Designing a small helical binder for Plasmodiidae thioredoxin-like protein 2

This site on thioredoxin-like protein 2 from Plasmodiidae poses a problem of mixed chemistry. A tryptophan and several small hydrophobic side chains lie among acidic residues, lysines and loop backbone. A binder has to cover the greasy parts without leaving the polar groups short of partners.

The target sequence: MFFLQNLKKITHPKYLCTTIRRNVYTELNKIDDYLSKVNGNKLVVAQFGASWCAPCKKMKPVIEKLGEDNDNIESLYIDIDEFPELGENEDINELPTILLRKNGKYLDKIIGMNESDLIKAVEKHQSD

The starting binder, 64 residues long: NDAEFAQFIRDFEEPMRKLGREYRAVMNGNPGSREGKREIRLIKRRSRIAMRVLPVVTFDYLNQ

Backbone model:
């Protein structure tokens, strides 16, 4: 029992951490994960934010709930201080900004804390 | 409220100081190289975005 646990620590650091935080709202760690998700068949709802952005913190639960309520929605959080090139490439000039993408295509961009516009845009593009 | 705004100011100040340190580090290195120019462009972009958030939060607080 205990020697198997020690072997797991040697070969699989933080093994339980890699499996216990799976949720429908993912904080981006690698640019390749973003690219694979936006080229996938789910509606990606990507919030661009920053640790110092109070409005961004208020929008997080809204984006998180969208992904929790629908298996066809991938909710992402992207910190522009960690991924500044991605913010530039997606033309993010204000925070929060929520980007909608699917099948490798740009669908919509919601600027600021506009929850009603976000919900309308999500509903529109789910049926597409 | 006062506590939420104070927390915003604390959360905002240190990242901005860090951004300034990042800028100075590039300027002390090779700012004219391709990589240095790219880093400066991205730092300036992040700074402009932060300067757009600050007045919005401040104005909302002052008008509550």

The binder's first helix meets the target around W52, A54 and K57. Its second runs from the target's helical residues P84 to E88, past the loop from I92 to L95, to W52 and P55. Every structure and outcome here comes from computation rather than experiment. Each candidate is built from the best design so far and compared with it, and all mutations are in the binder.

Does R45→M, in the second helix, leave the starting design binding better or worse?

Result: Neither; predicted binding is about equal. R45 hydrogen bonds to the target's N93 and to the backbone of G87 and I92. Methionine gives up those bonds and lies against I80, P84, G87 and E88, so nonpolar contact seems to be a fair exchange. The starting design stays.

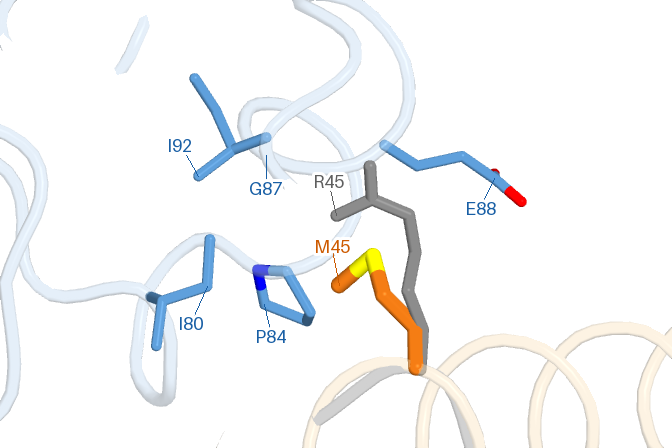
R45→M near target I80, P84, G87 and E88, overlaid with the old side chain in gray, the new in orange and target residues in blue. Each close-up shows one of several predicted models, with close polar atoms joined by dashes; a bond that most other predictions lack is treated as absent in the text.

How does F8→I in the first helix, together with R45→K, stack up against the starting design?

Result: Behind it, by prediction. Lysine keeps the hydrogen bonds to target I92 and N93 but loses G87 and E88, while isoleucine loses phenylalanine's contact with target A54. Both are smaller than what they replace, and either could be responsible.

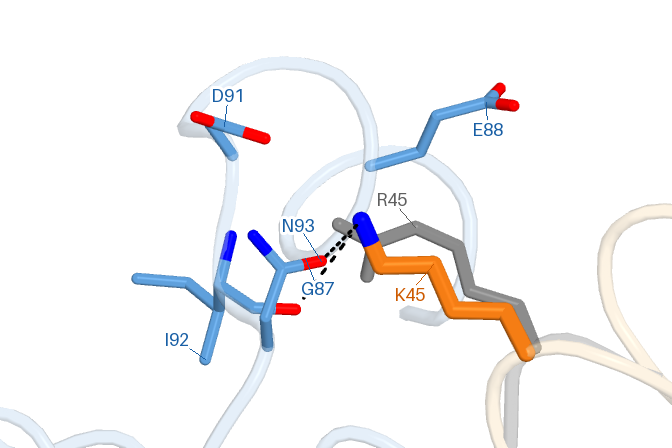
R45→K with target G87, E88, I92 and N93.

Does R45→P raise, lower or preserve binding?

Result: It lowers predicted binding sharply, and no reliable complex emerges. Proline cannot supply arginine's hydrogen bonds to the target. It also lacks the backbone NH that a helix needs, so it probably distorts the second helix.

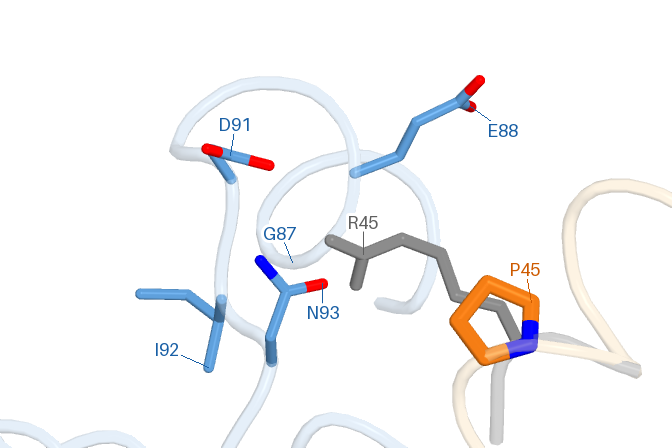
R45→P with target G87, E88, I92 and N93.

Is R45→M with S47→Y, both in the second helix, expected to keep, gain or lose binding?

Result: It is expected to gain. M45 again trades hydrogen bonds for contact with target I80 and P84, and the binder's V53 now reaches target L95. Since R45→M alone is neutral, the tyrosine appears to matter, by itself or with methionine. Yet neither S47 nor Y47 holds a contact with the target, so the reason is unclear. Both mutations carry forward into the new best design so far.

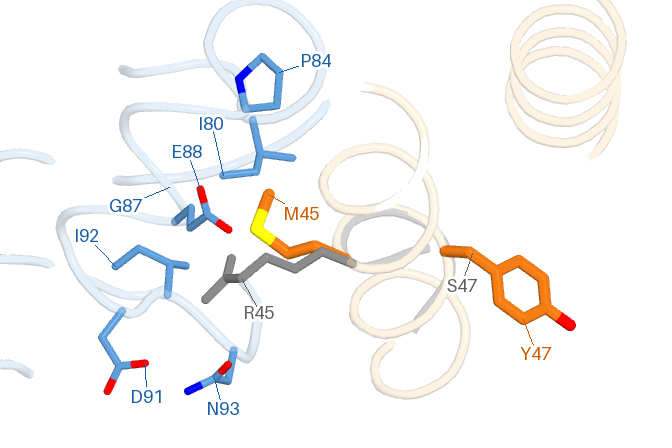
R45→M and S47→Y, with target I80, P84, E88 and I92.

With L42→V in the second helix, does the candidate hold the target more or less tightly than the best design so far?

Result: Much less tightly, in the prediction. Leucine spans target P84, E85 and E88, whereas valine reaches only P84. A new salt bridge from binder R38 to target E88 does not compensate. Valine is probably too short, and its branching near the backbone also suits a helix less well.

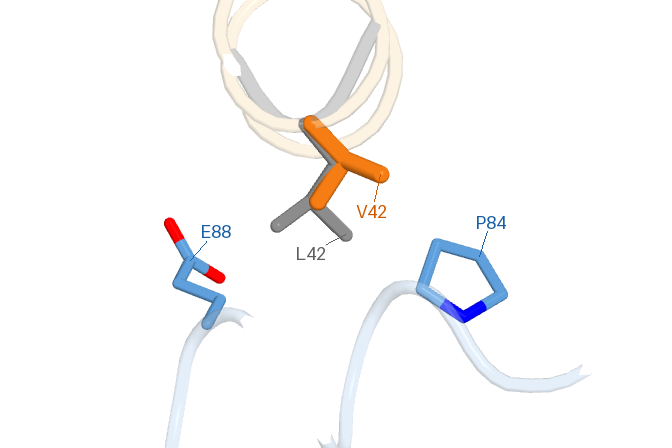
An overlay of L42→V beside target P84 and E88.

How does E39→Q, also in the second helix, compare with the best design so far?

Result: Roughly level in predicted binding. Neither side chain has a lasting partner on the target, which probably explains why removing the charge matters so little. E39 stays.

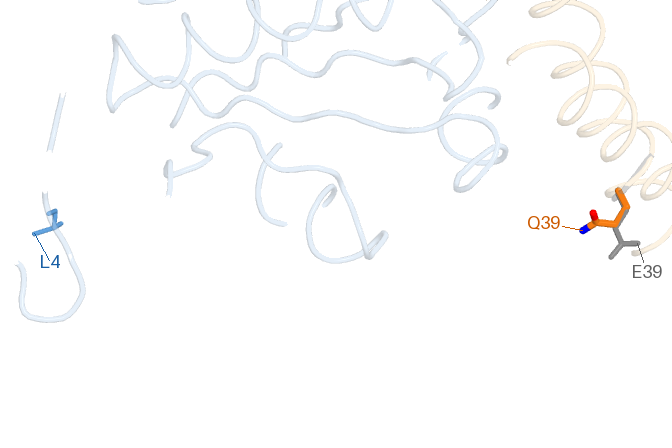
E39→Q with target L4.

Does M16→W, in the first helix, raise, lower or preserve binding?

Result: It lowers computed binding by a large margin. Methionine rests against target W52, but the new tryptophan finds no stable contact, and binder V53 loses target L95. The rigid ring may be too bulky for this spot and disturb its neighbours.

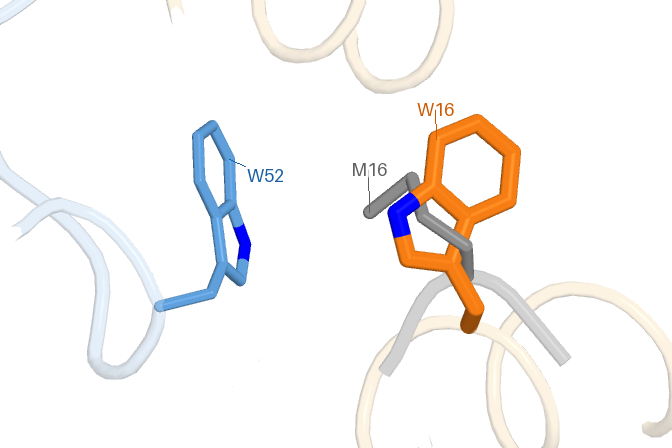
M16→W beside target W52.

Is P15→K in the first helix, with A50→S in the second, likely to keep, gain or lose binding?

Result: Likely to keep it. Both positions still touch target W52, and lysine adds a salt bridge to target D81. Meanwhile, binder D11 loses its bridge to target K57, and binder M16 slips off W52. The gains and losses may cancel, and neither mutation is retained.

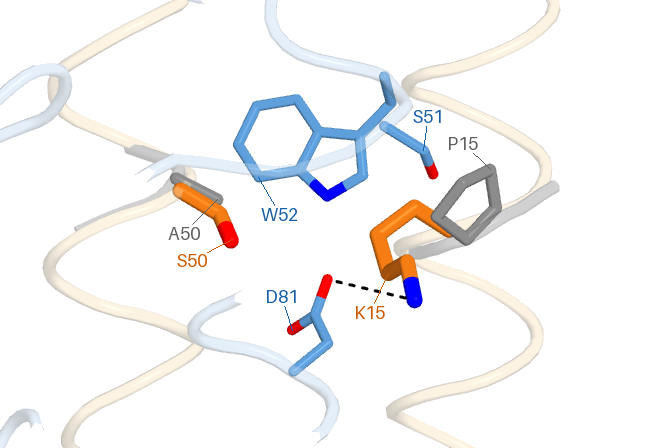
P15→K and A50→S with target S51, W52 and D81.

Do L42→A and R46→N, a turn apart in the second helix, leave the candidate a better or worse binder?

Result: Predicted binding is far worse, with no dependable placement on the target. L42 normally covers target P84, E85 and E88, while R46 touches P84 and forms a salt bridge with D81. Both replacements are shorter, and asparagine has no charge. The valine result makes position 42 a suspect, but the blame cannot be divided.

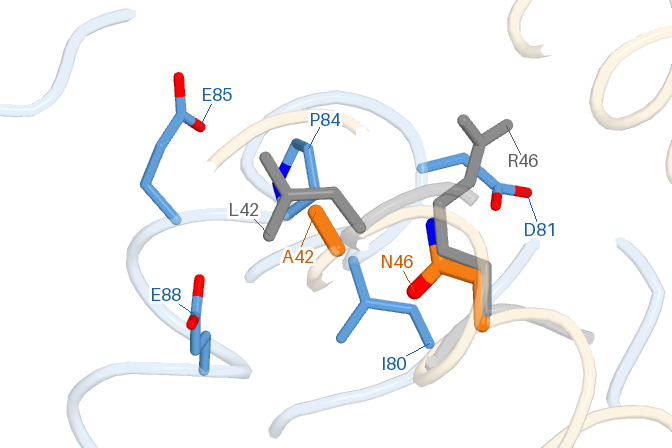
L42→A and R46→N with target D81, P84, E85 and E88.

How does D11→E, in the first helix, stack up against the best design so far?

Result: About level, as modelled. Both acids form a salt bridge with target K57, so this pairing seems to tolerate an extra carbon of length. D11 stays.

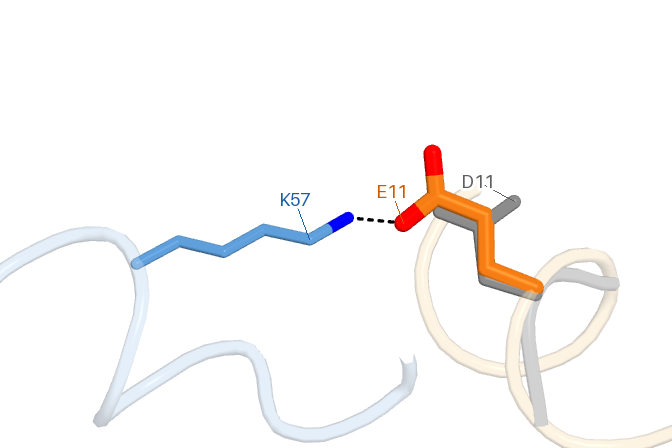
D11→E with target K57.

Do E35→K and A50→P, both in the second helix, raise, lower or preserve binding?

Result: They lower predicted binding greatly, leaving no trustworthy complex. The binder's E35 has no regular target partner, while its A50 sits against target W52. A proline bending the helix there is the likelier cause, though the charge reversal is not tested separately.

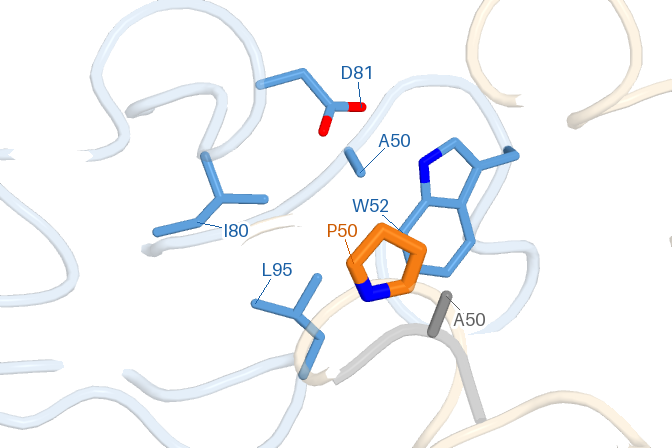
Binder A50→P superimposed on the earlier pose, near target W52, I80, D81 and L95.

Is D11→R with M45→L expected to keep, gain or lose binding?

Result: It is expected to lose a great deal. Arginine puts a positive charge beside target K57, where aspartate made a salt bridge. Leucine keeps target E88 but misses I80 and P84, which methionine reaches. Repulsion and poorer fit are both plausible causes.

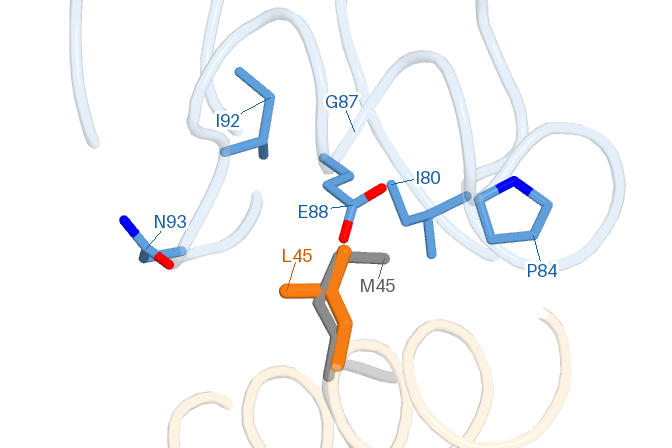
M45→L with target I80, P84, G87 and E88.

Does I49→Q, in the second helix, leave the candidate better or worse at binding the target?

Result: Far worse by prediction, and the binder no longer settles convincingly on the target. Isoleucine nestles against target N93 and L95. Glutamine brings a polar amide to that partly greasy spot, where it would probably shed water without finding good partners.

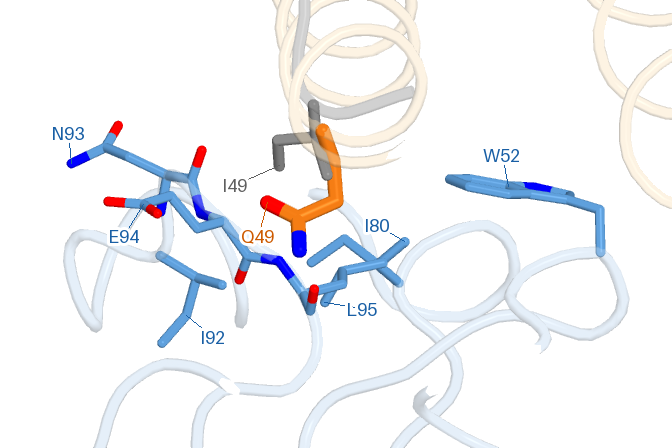
I49→Q superimposed on the earlier pose, near target I80, N93, E94 and L95.

How does F8→Y in the first helix, with R48→G in the second, compare with the best design so far?

Result: Far behind it in predicted binding. Tyrosine sits against target A54, which F8 only grazes in this design, but binder D11 loses its bridge to target K57. Glycine removes R48's light touch on target N93 and may loosen the helix. The two effects cannot be separated.

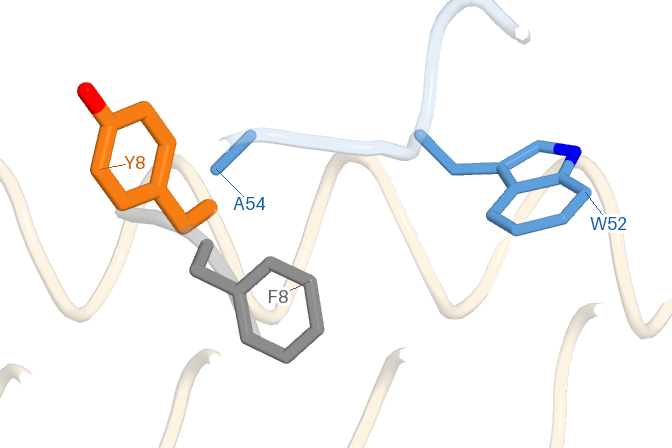
F8→Y with target W52 and A54.

Do R38→L and M45→F, both in the second helix, raise, lower or preserve binding?

Result: They preserve predicted binding. Leucine gives up arginine's salt bridge and just brushes target E85. Phenylalanine covers target P84, G87 and E88, while binder I49 takes over the contact with I80. An aromatic ring seems acceptable here, at least in this pairing. Neither mutation carries forward.

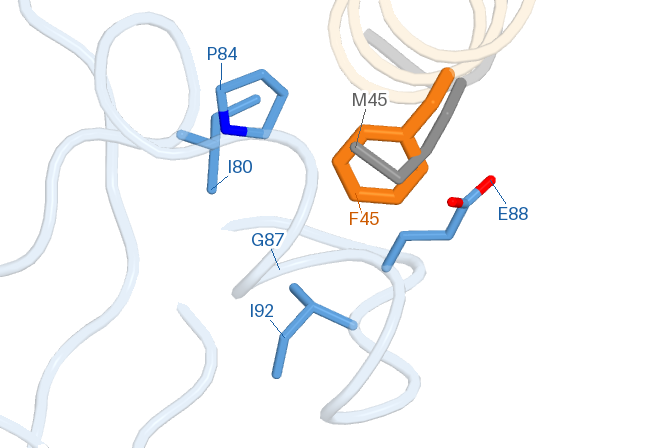
M45→F with target I80, P84, G87 and E88.

Is F8→L in the first helix, with R52→Q in the second, likely to keep, gain or lose binding?

Result: Likely to lose it heavily. The binder's R52 hydrogen bonds to the backbone of target N93, whereas the shorter glutamine only skims N93 and E94. L8 keeps a faint contact with target A54 and none with W52. The lost hydrogen bond may matter, but leucine could share the blame.

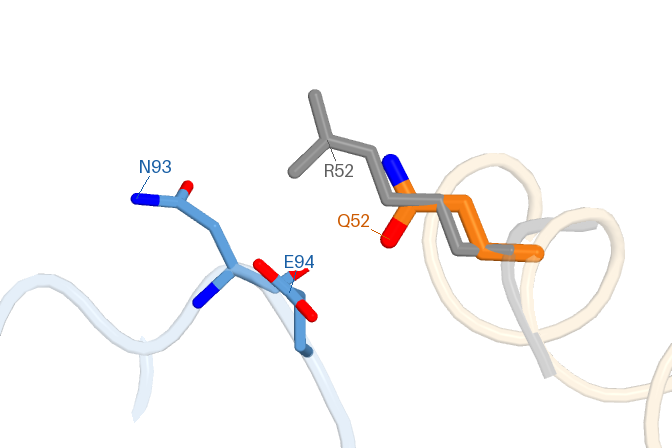
Binder R52→Q with target N93 and E94.

With F12→M in the first helix, does the candidate bind better or worse than the best design so far?

Result: Worse, according to the prediction. Both side chains touch target W52, so no lost partner explains the drop. A flat, rigid ring may simply fit tryptophan better than a flexible chain does.

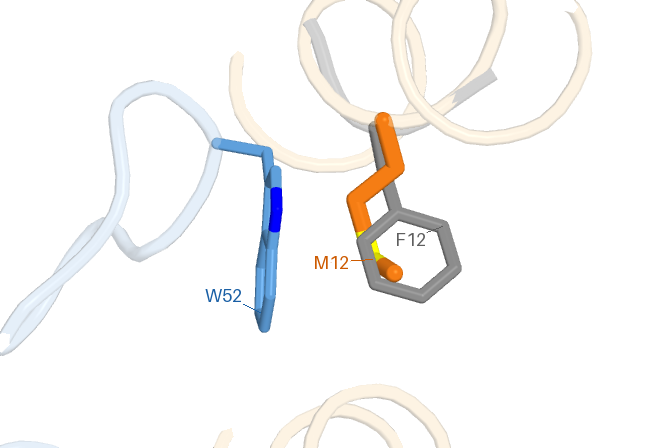
F12→M beside target W52.

How does P15→N stack up against the best design so far?

Result: Ahead of it in predicted binding. Asparagine keeps proline's contact with target W52 and adds a hydrogen bond to it. Binder D11 also moves against W52, while M16 moves off. The new bond is a plausible reason, since lysine, tried here alongside A50→S, makes no such bond and only draws level. P15→N carries forward into the new best design so far.

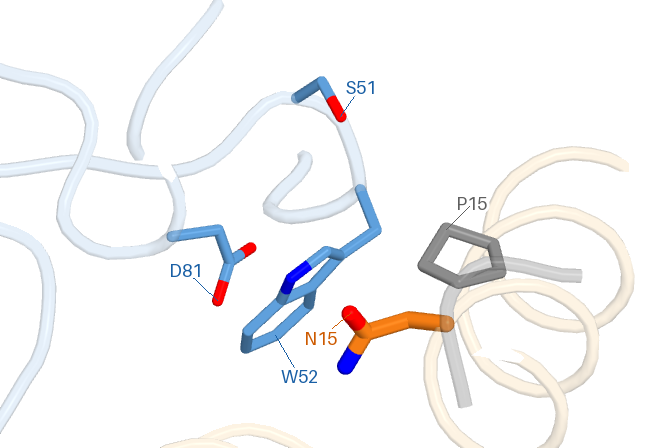
P15→N with target S51, W52 and D81.

Do M45→E and R46→W raise, lower or preserve binding?

Result: They lower predicted binding severely, and no credible complex forms. Glutamate brings negative charge to methionine's place among target I80, P84, G87 and E88. Tryptophan cannot replace arginine's salt bridge to target D81. Together they make the binder more negative opposite an acidic surface, a likely reason for the loss.

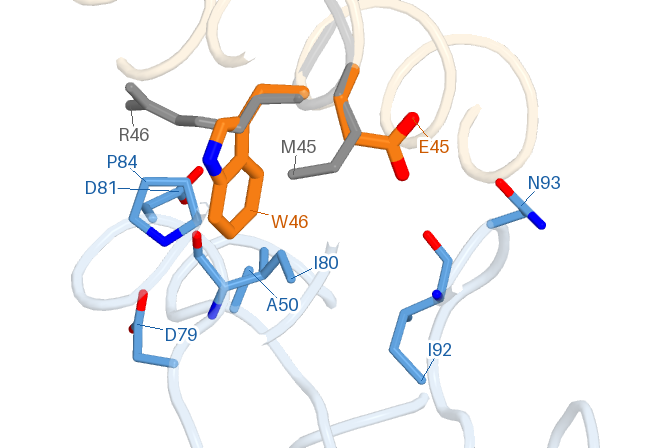
M45→E and R46→W superimposed on the earlier pose, near target I80, D81, P84 and I92.

The best design overall carries P15→N, R45→M and S47→Y. It is predicted to bind far better than the starting design, with a confidently modelled interface.

Its sequence: NDAEFAQFIRDFEENMRKLGREYRAVMNGNPGSREGKREIRLIKMRYRIAMRVLPVVTFDYLNQ

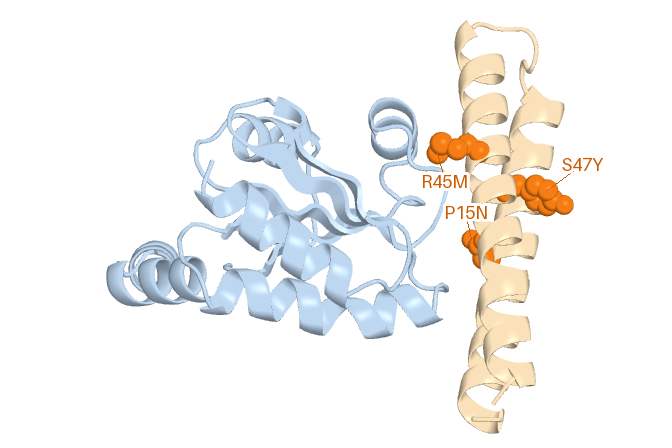
The final complex, with the target in pale blue, the binder in pale orange and the mutated side chains as orange spheres.

So what does this target want? The predictions favor a close fit around its W52, with an aromatic ring at binder position 12, a hydrogen-bonding asparagine at 15, a small side chain at 50 and valine at 53. Along the second helix, they favor leucine at 42 over target P84 to E88, and hydrophobic isoleucine at 49 against target N93 and L95. Position 45 accepts arginine, methionine or, in the pairing tried, phenylalanine. Methionine there does best with tyrosine at 47, for reasons the contacts leave open.

Around that core, the predictions favor complementary charges: an acid at binder position 11 for target K57, and arginines at 41 and 46 for target E88 and D81. They also lean toward keeping binder F8 and R52, although the evidence for these and for R46 comes from paired mutations, and R41 is never varied. They disfavor proline or glycine within the second helix, a shorter side chain at 42, a polar one at 49, tryptophan at 16, and like charges facing each other across the interface.